# Design review of a minibinder against Avd

The target was Avd, a diversity-generating retroelement protein from Burkholderiales. Its site was a mostly helical surface where charged and polar side chains lay beside hydrophobic ones.

Target sequence: MSTAARPNVSAVEAMYQFVLWLVPVLDGMPRSQKFLLGDRIQTTAMDVLDHLIEAAYSRERAALLRHANLGLEKLRFWMRMSKDLKLIDFKRYEHAARCIDDVGRQVGGWLKSNRPAGTTTPDAGADHAPPT

Starting binder, 65 residues: GPVEEAVAQATEIVKIMLKYGSYDKDELIDAYVDDFRKKYPDKPEDLDEVRKRLEKEFSEIFANQ

This is the structural model for those sequences.
């Protein structure tokens, strides 16, 4: 079920469900870590979701999807750090890893479905890179 | 002891996180003192020492930004 699953809808939905699970987990961290690692994780996760939503409306979405993939790698690192610092248990870390992998697969499929063989597509006013 | 361990751990974490973002020094100190209070509710006399040491360490760390 490829384009019928609408890859942009699948990736956005998968990331949205992960964020819904993630927020209460971060809220359970010690107060100091909410300002540090918790804030970093939440910001990175929301940035990934933002990039995926924006990609759904962009003709030149490949850069947005690559930025989302970078955010997923950062999330993988931060979740591992959270486990190593004992801020989340192994079951929560393992679930996060599976969710992040699932979103990555959806983004990967989305990238593949948008690789035309050098043909020009109609413009949608897509942004090439996020502002610095 | 618990004070030394808490301060060392906080200092290490904050050094790492400052590479990736900006933080309010005084809010962090307050949060770490609050976490120590919760973790060691039977040691209220150590709270002033924890705060004093965090203020010293974090002043150095944030000044080196």
């Amino acid at each position: 079920m490829s384009t019928a699953a609408r890859p942009n809808v699948s990736a956005v939905e998968a990331m949205y469900q992960f964020v819904l699970w993630l927020v209460p987990v971060l809220d359970g961290m010690p107060r100091s870590q909410k300002f540090l690692l918790g804030d970093r994780i939440q910001t990175t996760a929301m940035d990934v979701l933002d990039h995926l939503i924006e990609a759904a409306y962009s003709r030149e979405r490949a850069a947005l999807l690559r930025h989302a993939n970078l955010g997923l790698e950062k999330l993988r690192f931060w979740m591992r750090m959270s486990k190593d610092l004992k801020l989340i248990d192994f079951k929560r870390y393992e679930h996060a890893a599976r969710c992040i992998d699932d979103v990555g697969r959806q983004v990967g499929g989305w990238l593949k479905s948008n690789r035309p063989a050098g043909t020009t597509t109609p413009d949608a006013g897509a942004d090439h890179a996020p502002p610095t | 002891g618990p004070v030394e361990e808490a301060v060392a751990q906080a200092t290490e974490i904050v050094k790492i996180m400052l590479k990736y973002g900006s933080y309010d020094k005084d809010e962090l100190i307050d949060a770490y003192v609050d976490d120590f209070r919760k973790k060691y509710p039977d040691k209220p006399e150590d709270l002033d020492e924890v705060r004093k040491r965090l203020e010293k360490e974090f002043s150095e760390i944030f000044a080196n930004q």

The binder's first helix lay against target Leu36, Arg40, Trp78, Met81 and Leu85, while its second followed the target from Pro30 to Leu36. Every structure and every effect on binding described here was computed rather than measured. Each step edited the working design, meaning the best binder so far, and was compared with it.

## Step 1: V14A/Y20H/D35R

Binder Val14 touched target Leu36, and binder Tyr20 lay against target Trp78 while its backbone hydrogen-bonded to target Arg40. Binder Asp35 sat against target Pro30 and Arg31, hydrogen-bonding to the target backbone at Arg31 and Ser32 and to that serine's side chain.

For this variant, predicted binding was far worse, and no reliable pose emerged. Arginine probably could not replace aspartate as a hydrogen-bond acceptor, although the other edits may have contributed.

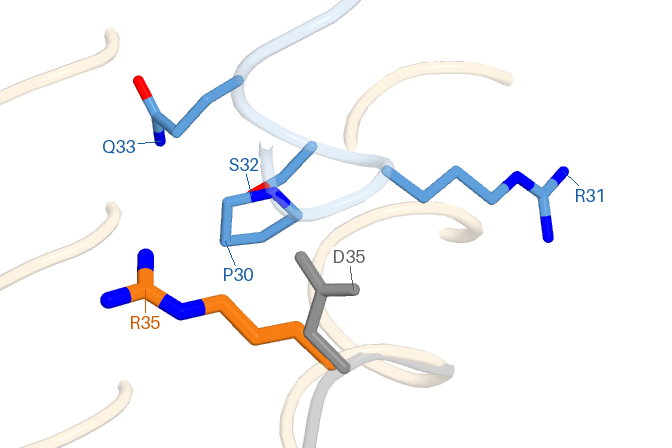
D35R overlaid on the earlier pose, with the old side chain gray, the new one orange, and target Pro30, Arg31, Ser32 and Gln33 blue. Dashes in these pictures mark polar contacts in a single prediction; the discussion ignores those that don't recur across predictions.

## Step 2: V14A/E27L/D35L

Binder Val14 rested on target Leu36, binder Glu27 grazed target Phe35, and binder Asp35 bonded to target Arg31 and Ser32.

With these edits, the binder ended up binding far worse in the prediction and had no clear placement. Leucine's side chain cannot hydrogen-bond, so at position 35 it may have left the target's backbone amides without a partner.

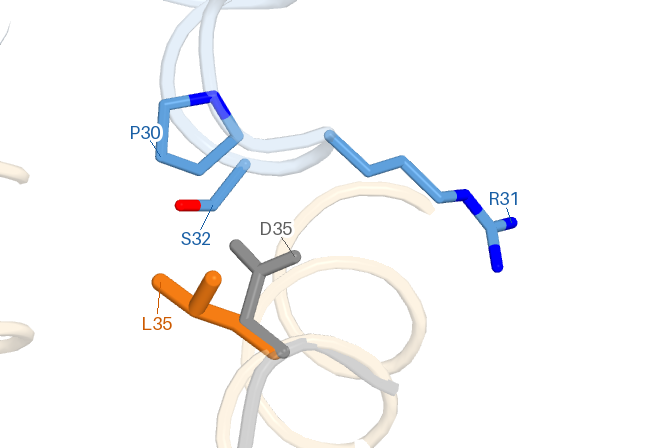
D35L overlaid on the earlier pose, beside target Pro30, Arg31 and Ser32.

## Step 3: T11A

Binder Thr11, in the first helix, had no steady contact with the target.

The T11A variant's predicted engagement intensified, and it became the working design. Ala11 made no steady contact either, while binder Val14 lost its packing against target Leu36 and binder Tyr23 against target Phe35. The contacts did not explain the gain, but alanine favors helices more than threonine does and may have steadied the fold.

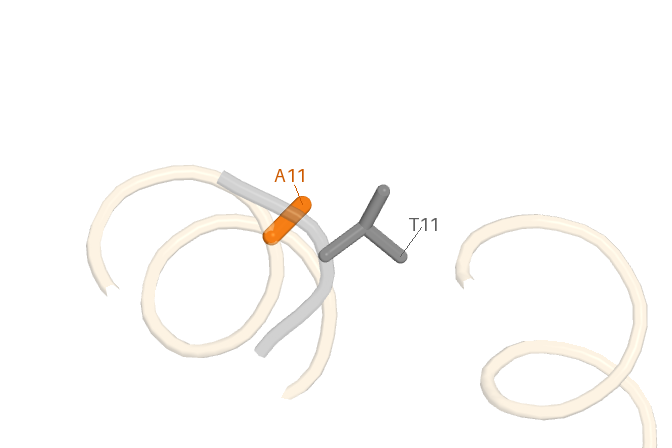
T11A, with no target residue near enough to draw.

## Step 4: E27Y/D34E/K52R

Binder Glu27 brushed target Phe35, and binder Asp34 formed a salt bridge with target Arg31. Lys52, in the binder's third helix, had no steady target contact.

For this variant, the modelled interface bound far worse. Binder Tyr27 settled against target Phe35, but binder Glu34 hardly reached target Arg31. Losing the salt bridge may have outweighed the new aromatic contact.

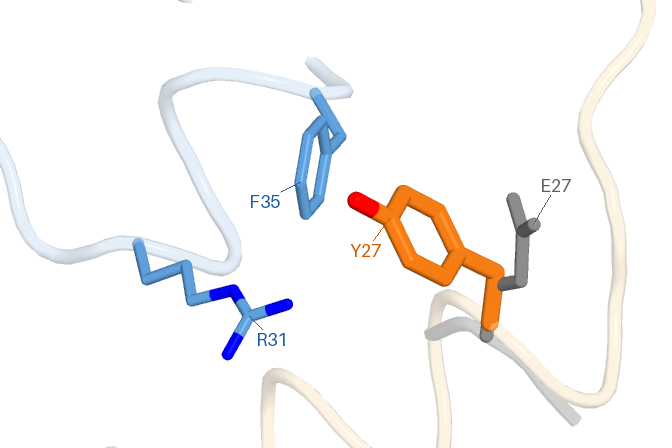
E27Y with target Arg31 and Phe35.

## Step 5: I13T/Y32N/D35E

Binder Ile13 touched target Leu85. Binder Tyr32 covered target Ser32 and Leu36 and hydrogen-bonded to target Gln33, while binder Asp35 held target Arg31 and Ser32.

Here the binder ended up with far worse computed binding and no dependable pose. Threonine and asparagine offered less hydrophobic surface, and glutamate probably carried its carboxylate too far out for the same hydrogen bonds.

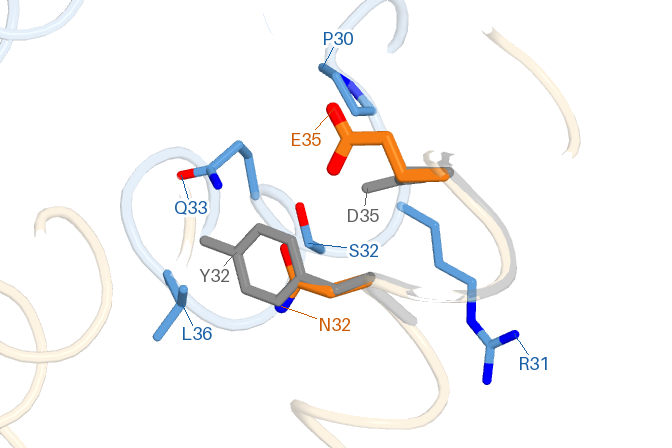
Y32N/D35E overlaid on the earlier pose, beside target Pro30, Arg31, Ser32, Gln33 and Leu36.

## Step 6: Y20K/G21K/D34S

Binder Tyr20 met target Trp78 and Arg40, and Gly21, in the binder's adjoining loop, skimmed that arginine. Binder Asp34 paired with target Arg31.

The variant's predicted engagement faded sharply, leaving its position uncertain. Lysines near target Arg40 may have been repelled, and serine could not keep the salt bridge.

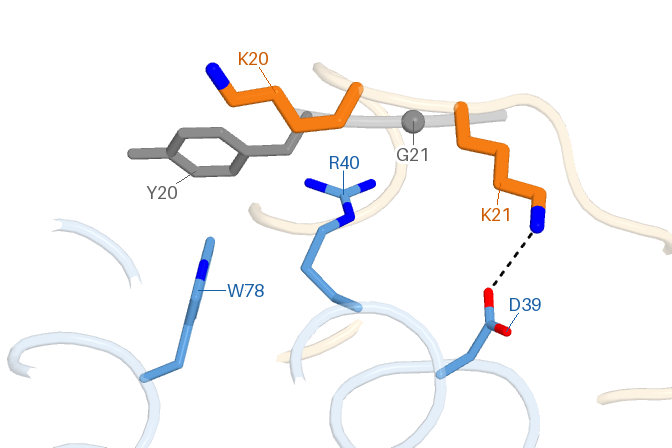
Y20K/G21K with target Asp39, Arg40 and Trp78.

## Step 7: I16V/M17V/E60K

Binder Ile16 touched target Met81, and binder Met17 reached target Leu36, Leu37, Arg40 and Trp78. Glu60, in the binder's third helix, had no steady target contact.

For this variant, the interface was predicted to bind better, and all three edits were carried forward. Binder Val16 now met target Leu85, and binder Val17 kept target Leu36. Binder Tyr20 gained target Phe77 and Met81, and binder Tyr23 regained target Phe35. The salt bridge to target Arg31 disappeared, as did hydrogen bonds from binder Gln9 to the target Leu85 backbone and from binder Tyr32 to target Gln33. The smaller valines may have let binder Tyr20 settle closer, though no edit was isolated.

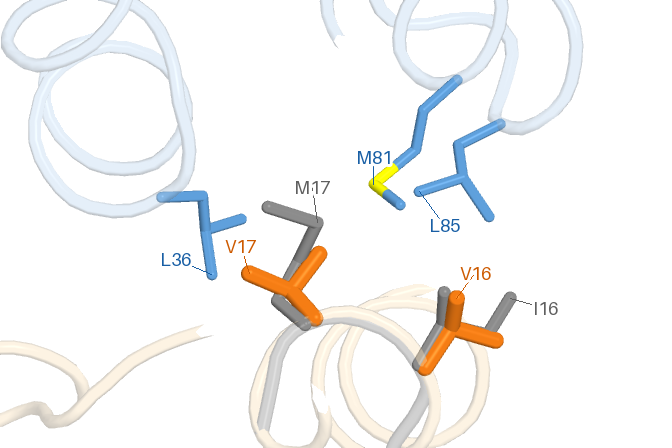
I16V/M17V with target Leu36, Met81 and Leu85, the old binder overlaid on the variant's pose.

## Step 8: D34E

Binder Asp34 now touched target Arg31 only lightly.

As for D34E, the binder ended up binding far worse in the model, without a trustworthy pose. This single edit preserved the charge, which suggested that side-chain length mattered and made D34E the likely cause in step 4. The faint original contact did not explain so large a loss.

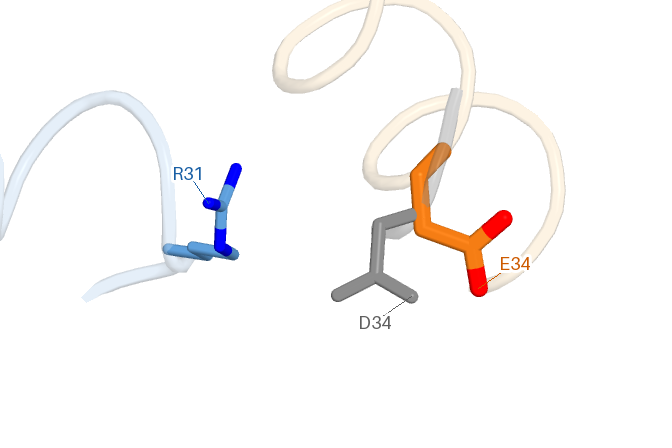
D34E with target Arg31.

## Step 9: Y20F

Binder Tyr20 lay against target Phe77, Trp78 and Met81, with its backbone bonded to target Arg40.

The Y20F variant's predicted engagement remained about steady, and the working design kept tyrosine. Phenylalanine lost the packing against target Trp78 but retained the other contacts, so the hydroxyl appeared dispensable.

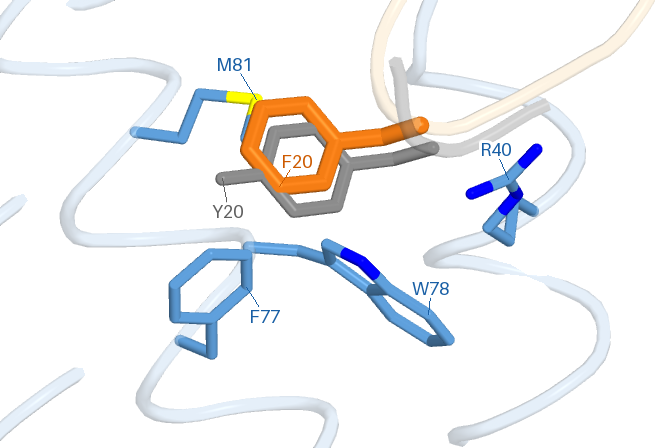
Y20F with target Arg40, Phe77, Trp78 and Met81.

## Step 10: L28Y/D34E/D35Y

Binder Leu28 rested on target Phe35 and Leu36. Binder Asp34 grazed target Arg31, and binder Asp35 bonded to target Arg31 and Ser32.

For this variant, computed binding was far worse, with no settled pose. D34E had been damaging alone, and the tyrosines probably added crowding and disrupted the hydrogen bonds.

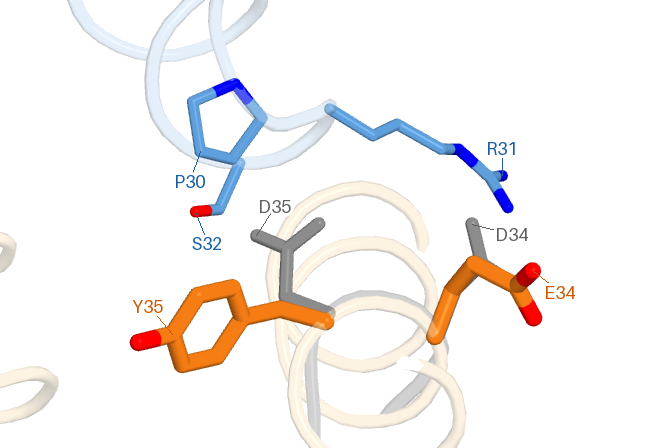
D34E/D35Y overlaid on the earlier pose, beside target Pro30, Arg31 and Ser32.

## Step 11: E27A/A31L/D35V

Binder Glu27 lay against target Phe35. Binder Ala31 nestled against target Arg31 and Ser32, the hydrogen-bond partners of binder Asp35.

With these edits, the binder ended up with far worse predicted binding and could not be placed reliably. Valine offered no side-chain acceptor, and leucine may have been too large for alanine's space.

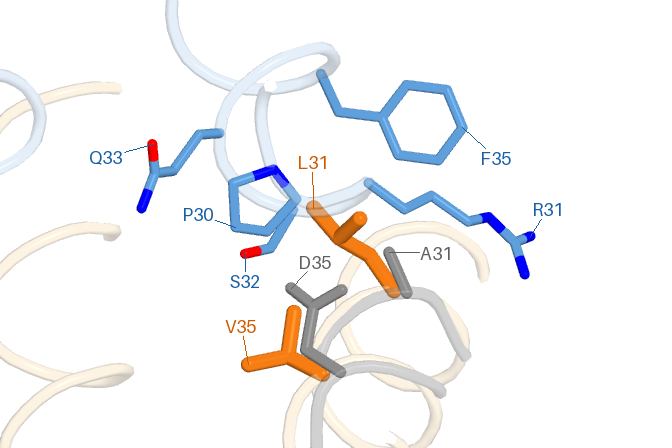
A31L/D35V overlaid on the earlier pose, beside target Pro30, Arg31, Ser32, Gln33 and Phe35.

## Step 12: V17D/D30S/D35Y

Binder Val17 touched target Leu36, binder Asp30 brushed target Arg31, and binder Asp35 held target Arg31 and Ser32.

The variant's modelled engagement fell steeply, and its pose was unresolved. Likely costs were a charge placed against target Leu36 and the missing carboxylate at binder position 35.

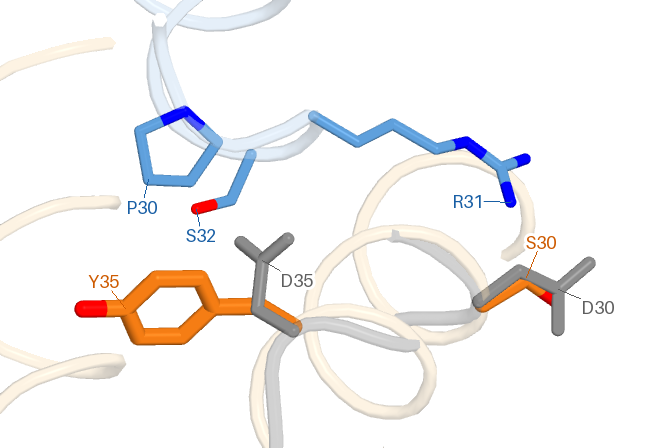
D30S/D35Y overlaid on the earlier pose, beside target Pro30, Arg31 and Ser32.

## Step 13: V17A/Y20F/K52R

Binder Val17 met target Leu36, and binder Tyr20 covered target Phe77, Trp78 and Met81. Binder Lys52 had no steady target contact.

For this variant, the interface was predicted to bind worse. Binder Ala17 scarcely reached target Leu36, binder Phe20 behaved as in step 9, and binder Arg52 made no steady contact. Since Y20F alone had been neutral, thinner packing at position 17 was the likeliest cause.

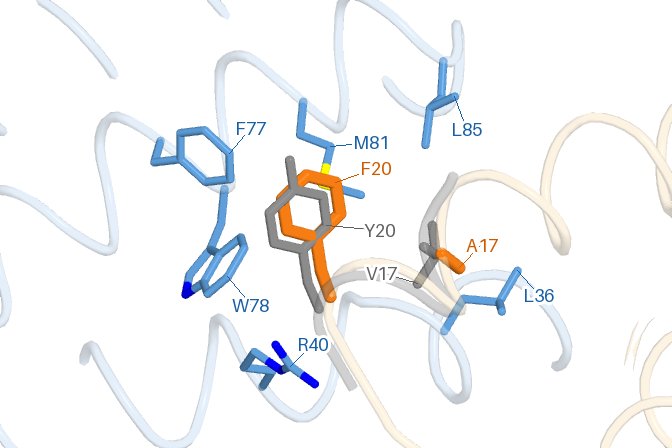
V17A/Y20F with target Leu36, Arg40, Phe77, Trp78, Met81 and Leu85.

## Step 14: A31G/Y32Q/D35E

Binder Ala31, Tyr32 and Asp35 all contacted target Ser32, with the tyrosine also covering target Leu36.

Here the binder ended up binding far worse in the prediction, with no convincing pose. Glycine may have loosened the helix, glutamine lacked the ring's packing surface, and glutamate again may have overshot.

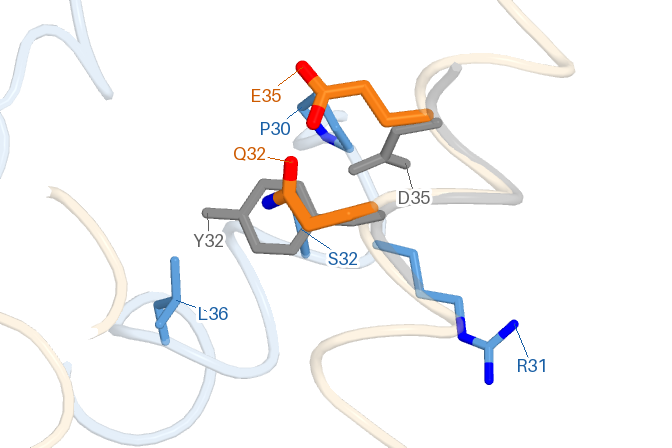
Y32Q/D35E overlaid on the earlier pose, beside target Pro30, Arg31, Ser32 and Leu36.

## Step 15: V14L/L28K/A31F

Binder Val14 skimmed target Leu36, binder Leu28 covered target Phe35 and Leu36, and binder Ala31 abutted target Arg31 and Ser32.

The variant's computed engagement weakened greatly, and no pose was secure. Lysine brought charge to a hydrophobic contact, and phenylalanine probably did not fit where the helix ran close to the target.

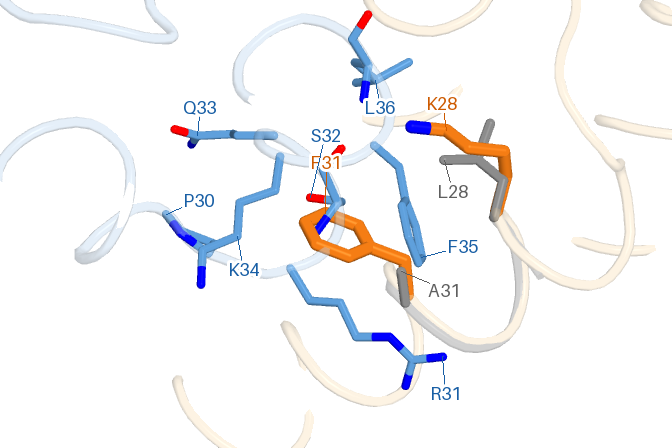
L28K/A31F overlaid on the earlier pose, beside target Pro30 through Leu36.

## Step 16: E12K/E27Y/K52R

Binder Glu27 lay against target Phe35. Neither Glu12, in the binder's first helix, nor binder Lys52 had steady target contact.

For this variant, the modelled interface bound better, and it became the working design. Binder Tyr27 rested on target Phe35, and binder Asp34 recovered its salt bridge with target Arg31. Ring-to-ring packing was a plausible reason, although binder Lys12 and Arg52, still without steady contacts, may have helped indirectly. E27Y/K52R had also appeared in step 4, which further implicated D34E there.

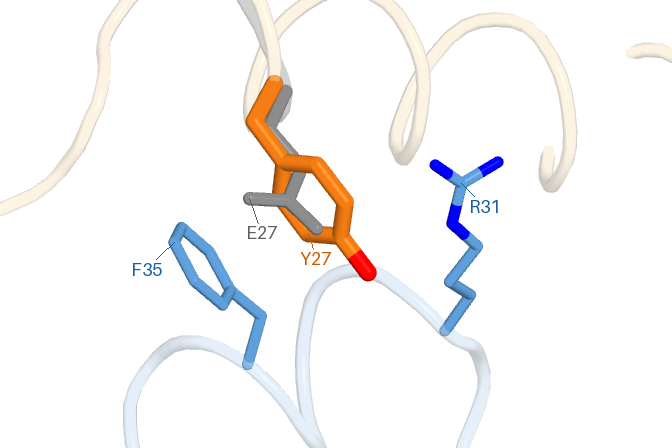
E27Y beside target Arg31 and Phe35.

## Step 17: I13H/Y20Q/D24E

Binder Ile13 lightly touched target Leu36, Leu85 and Leu87, and Asp24, in the binder's loop, grazed target Phe35. Binder Tyr20 covered target Phe77, Trp78 and Met81.

With these edits, the binder ended up with far worse expected binding and no definite placement. Like histidine and lysine before it, glutamine was probably too polar to replace the tyrosine ring.

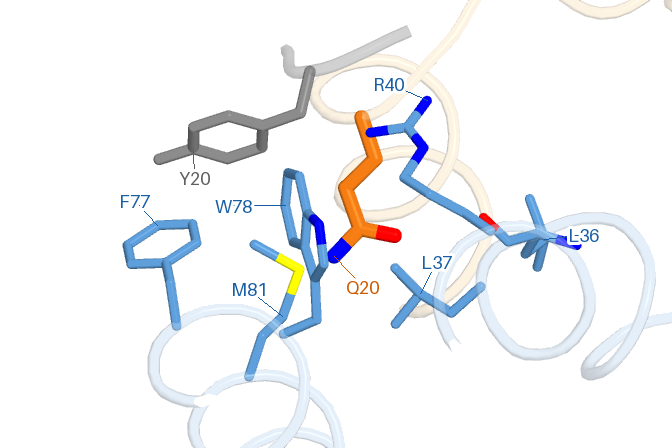
Y20Q overlaid on the earlier pose, beside target Leu36, Leu37, Arg40, Phe77, Trp78 and Met81.

## Step 18: Q9N/L28I/A31V

Binder Gln9 brushed target Leu85, binder Leu28 met target Phe35 and Leu36, and binder Ala31 sat against target Arg31 and Ser32.

The variant's predicted engagement dropped sharply, with no reliable pose. The edits were chemically mild, but isoleucine and valine branch next to the backbone and may have strained a closely fitted helix.

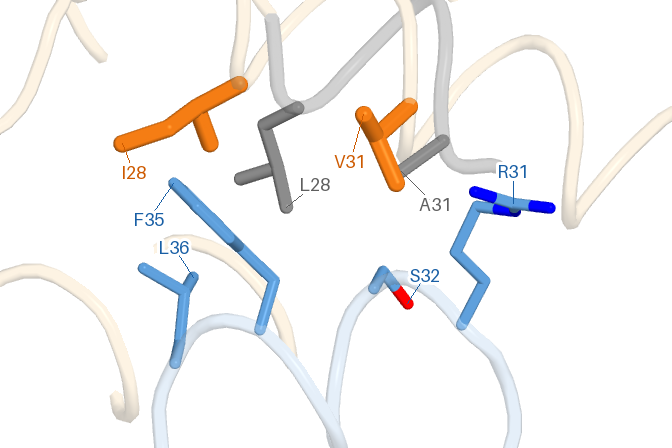
L28I/A31V with target Arg31, Ser32, Phe35 and Leu36.

## Step 19: G21K/Y32L/D34Y

Binder Gly21 skimmed target Arg40, binder Tyr32 covered target Ser32 and Leu36, and binder Asp34 paired with target Arg31.

For this variant, predicted binding was far worse, and the pose was uncertain. Losing the acid, losing the ring at position 32 and adding positive charge near target Arg40 could each have contributed.

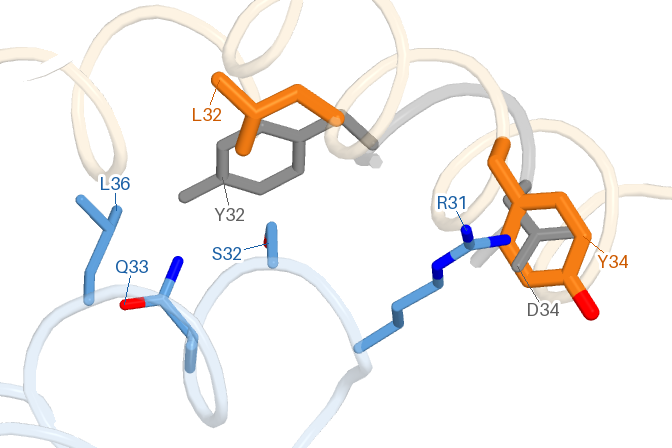
Y32L/D34Y with target Arg31, Ser32, Gln33 and Leu36.

## The resulting design: T11A/E12K/I16V/M17V/E27Y/K52R/E60K

The best design came from step 16 and retained the edits of steps 3 and 7. It was predicted to bind far better than the start, with a confidently modelled interface.

Final sequence: GPVEEAVAQAAKIVKVVLKYGSYDKDYLIDAYVDDFRKKYPDKPEDLDEVRRRLEKEFSKIFANQ

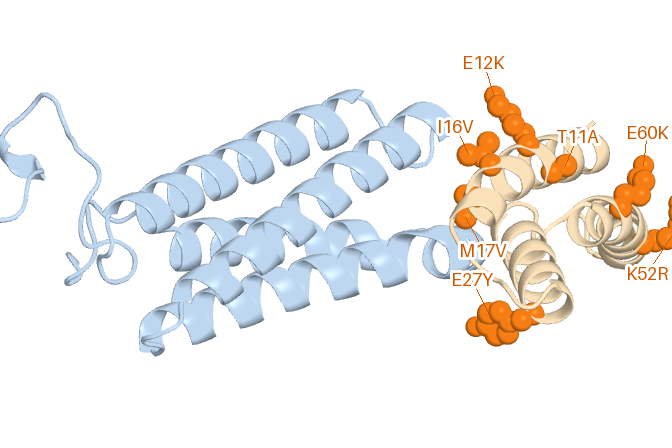
The whole final complex, with the target pale blue, the binder pale orange and side chains that differ from the start as orange spheres.

## What the predictions favored

At target Pro30, Arg31 and Ser32, the predictions favored short binder side chains: Asp35 to accept hydrogen bonds, Asp34 to face the arginine, and Ala31 to allow a close approach. Glutamate at position 34 was damaging by itself. Every variant that replaced binder Ala31 or Asp35 fared far worse, though always with other edits present.

Around target Phe35 and Leu36, they favored hydrophobic and aromatic cover from binder Val14, Val17, Tyr23, Tyr27, Leu28 and Tyr32. The patch formed by target Phe77, Trp78, Met81 and Leu85 suited tyrosine or phenylalanine at binder position 20, with compact valines nearby at 16 and 17. Alanine was preferred to threonine at position 11, despite making no steady contact.

Mostly on the evidence of combined edits, the predictions argued against lengthening or removing binder Asp34 or Asp35, adding bulk at position 31, shrinking position 17 to alanine, placing lysine near target Arg40, and putting charged or strongly polar side chains at binder positions 17, 20, 28 or 32.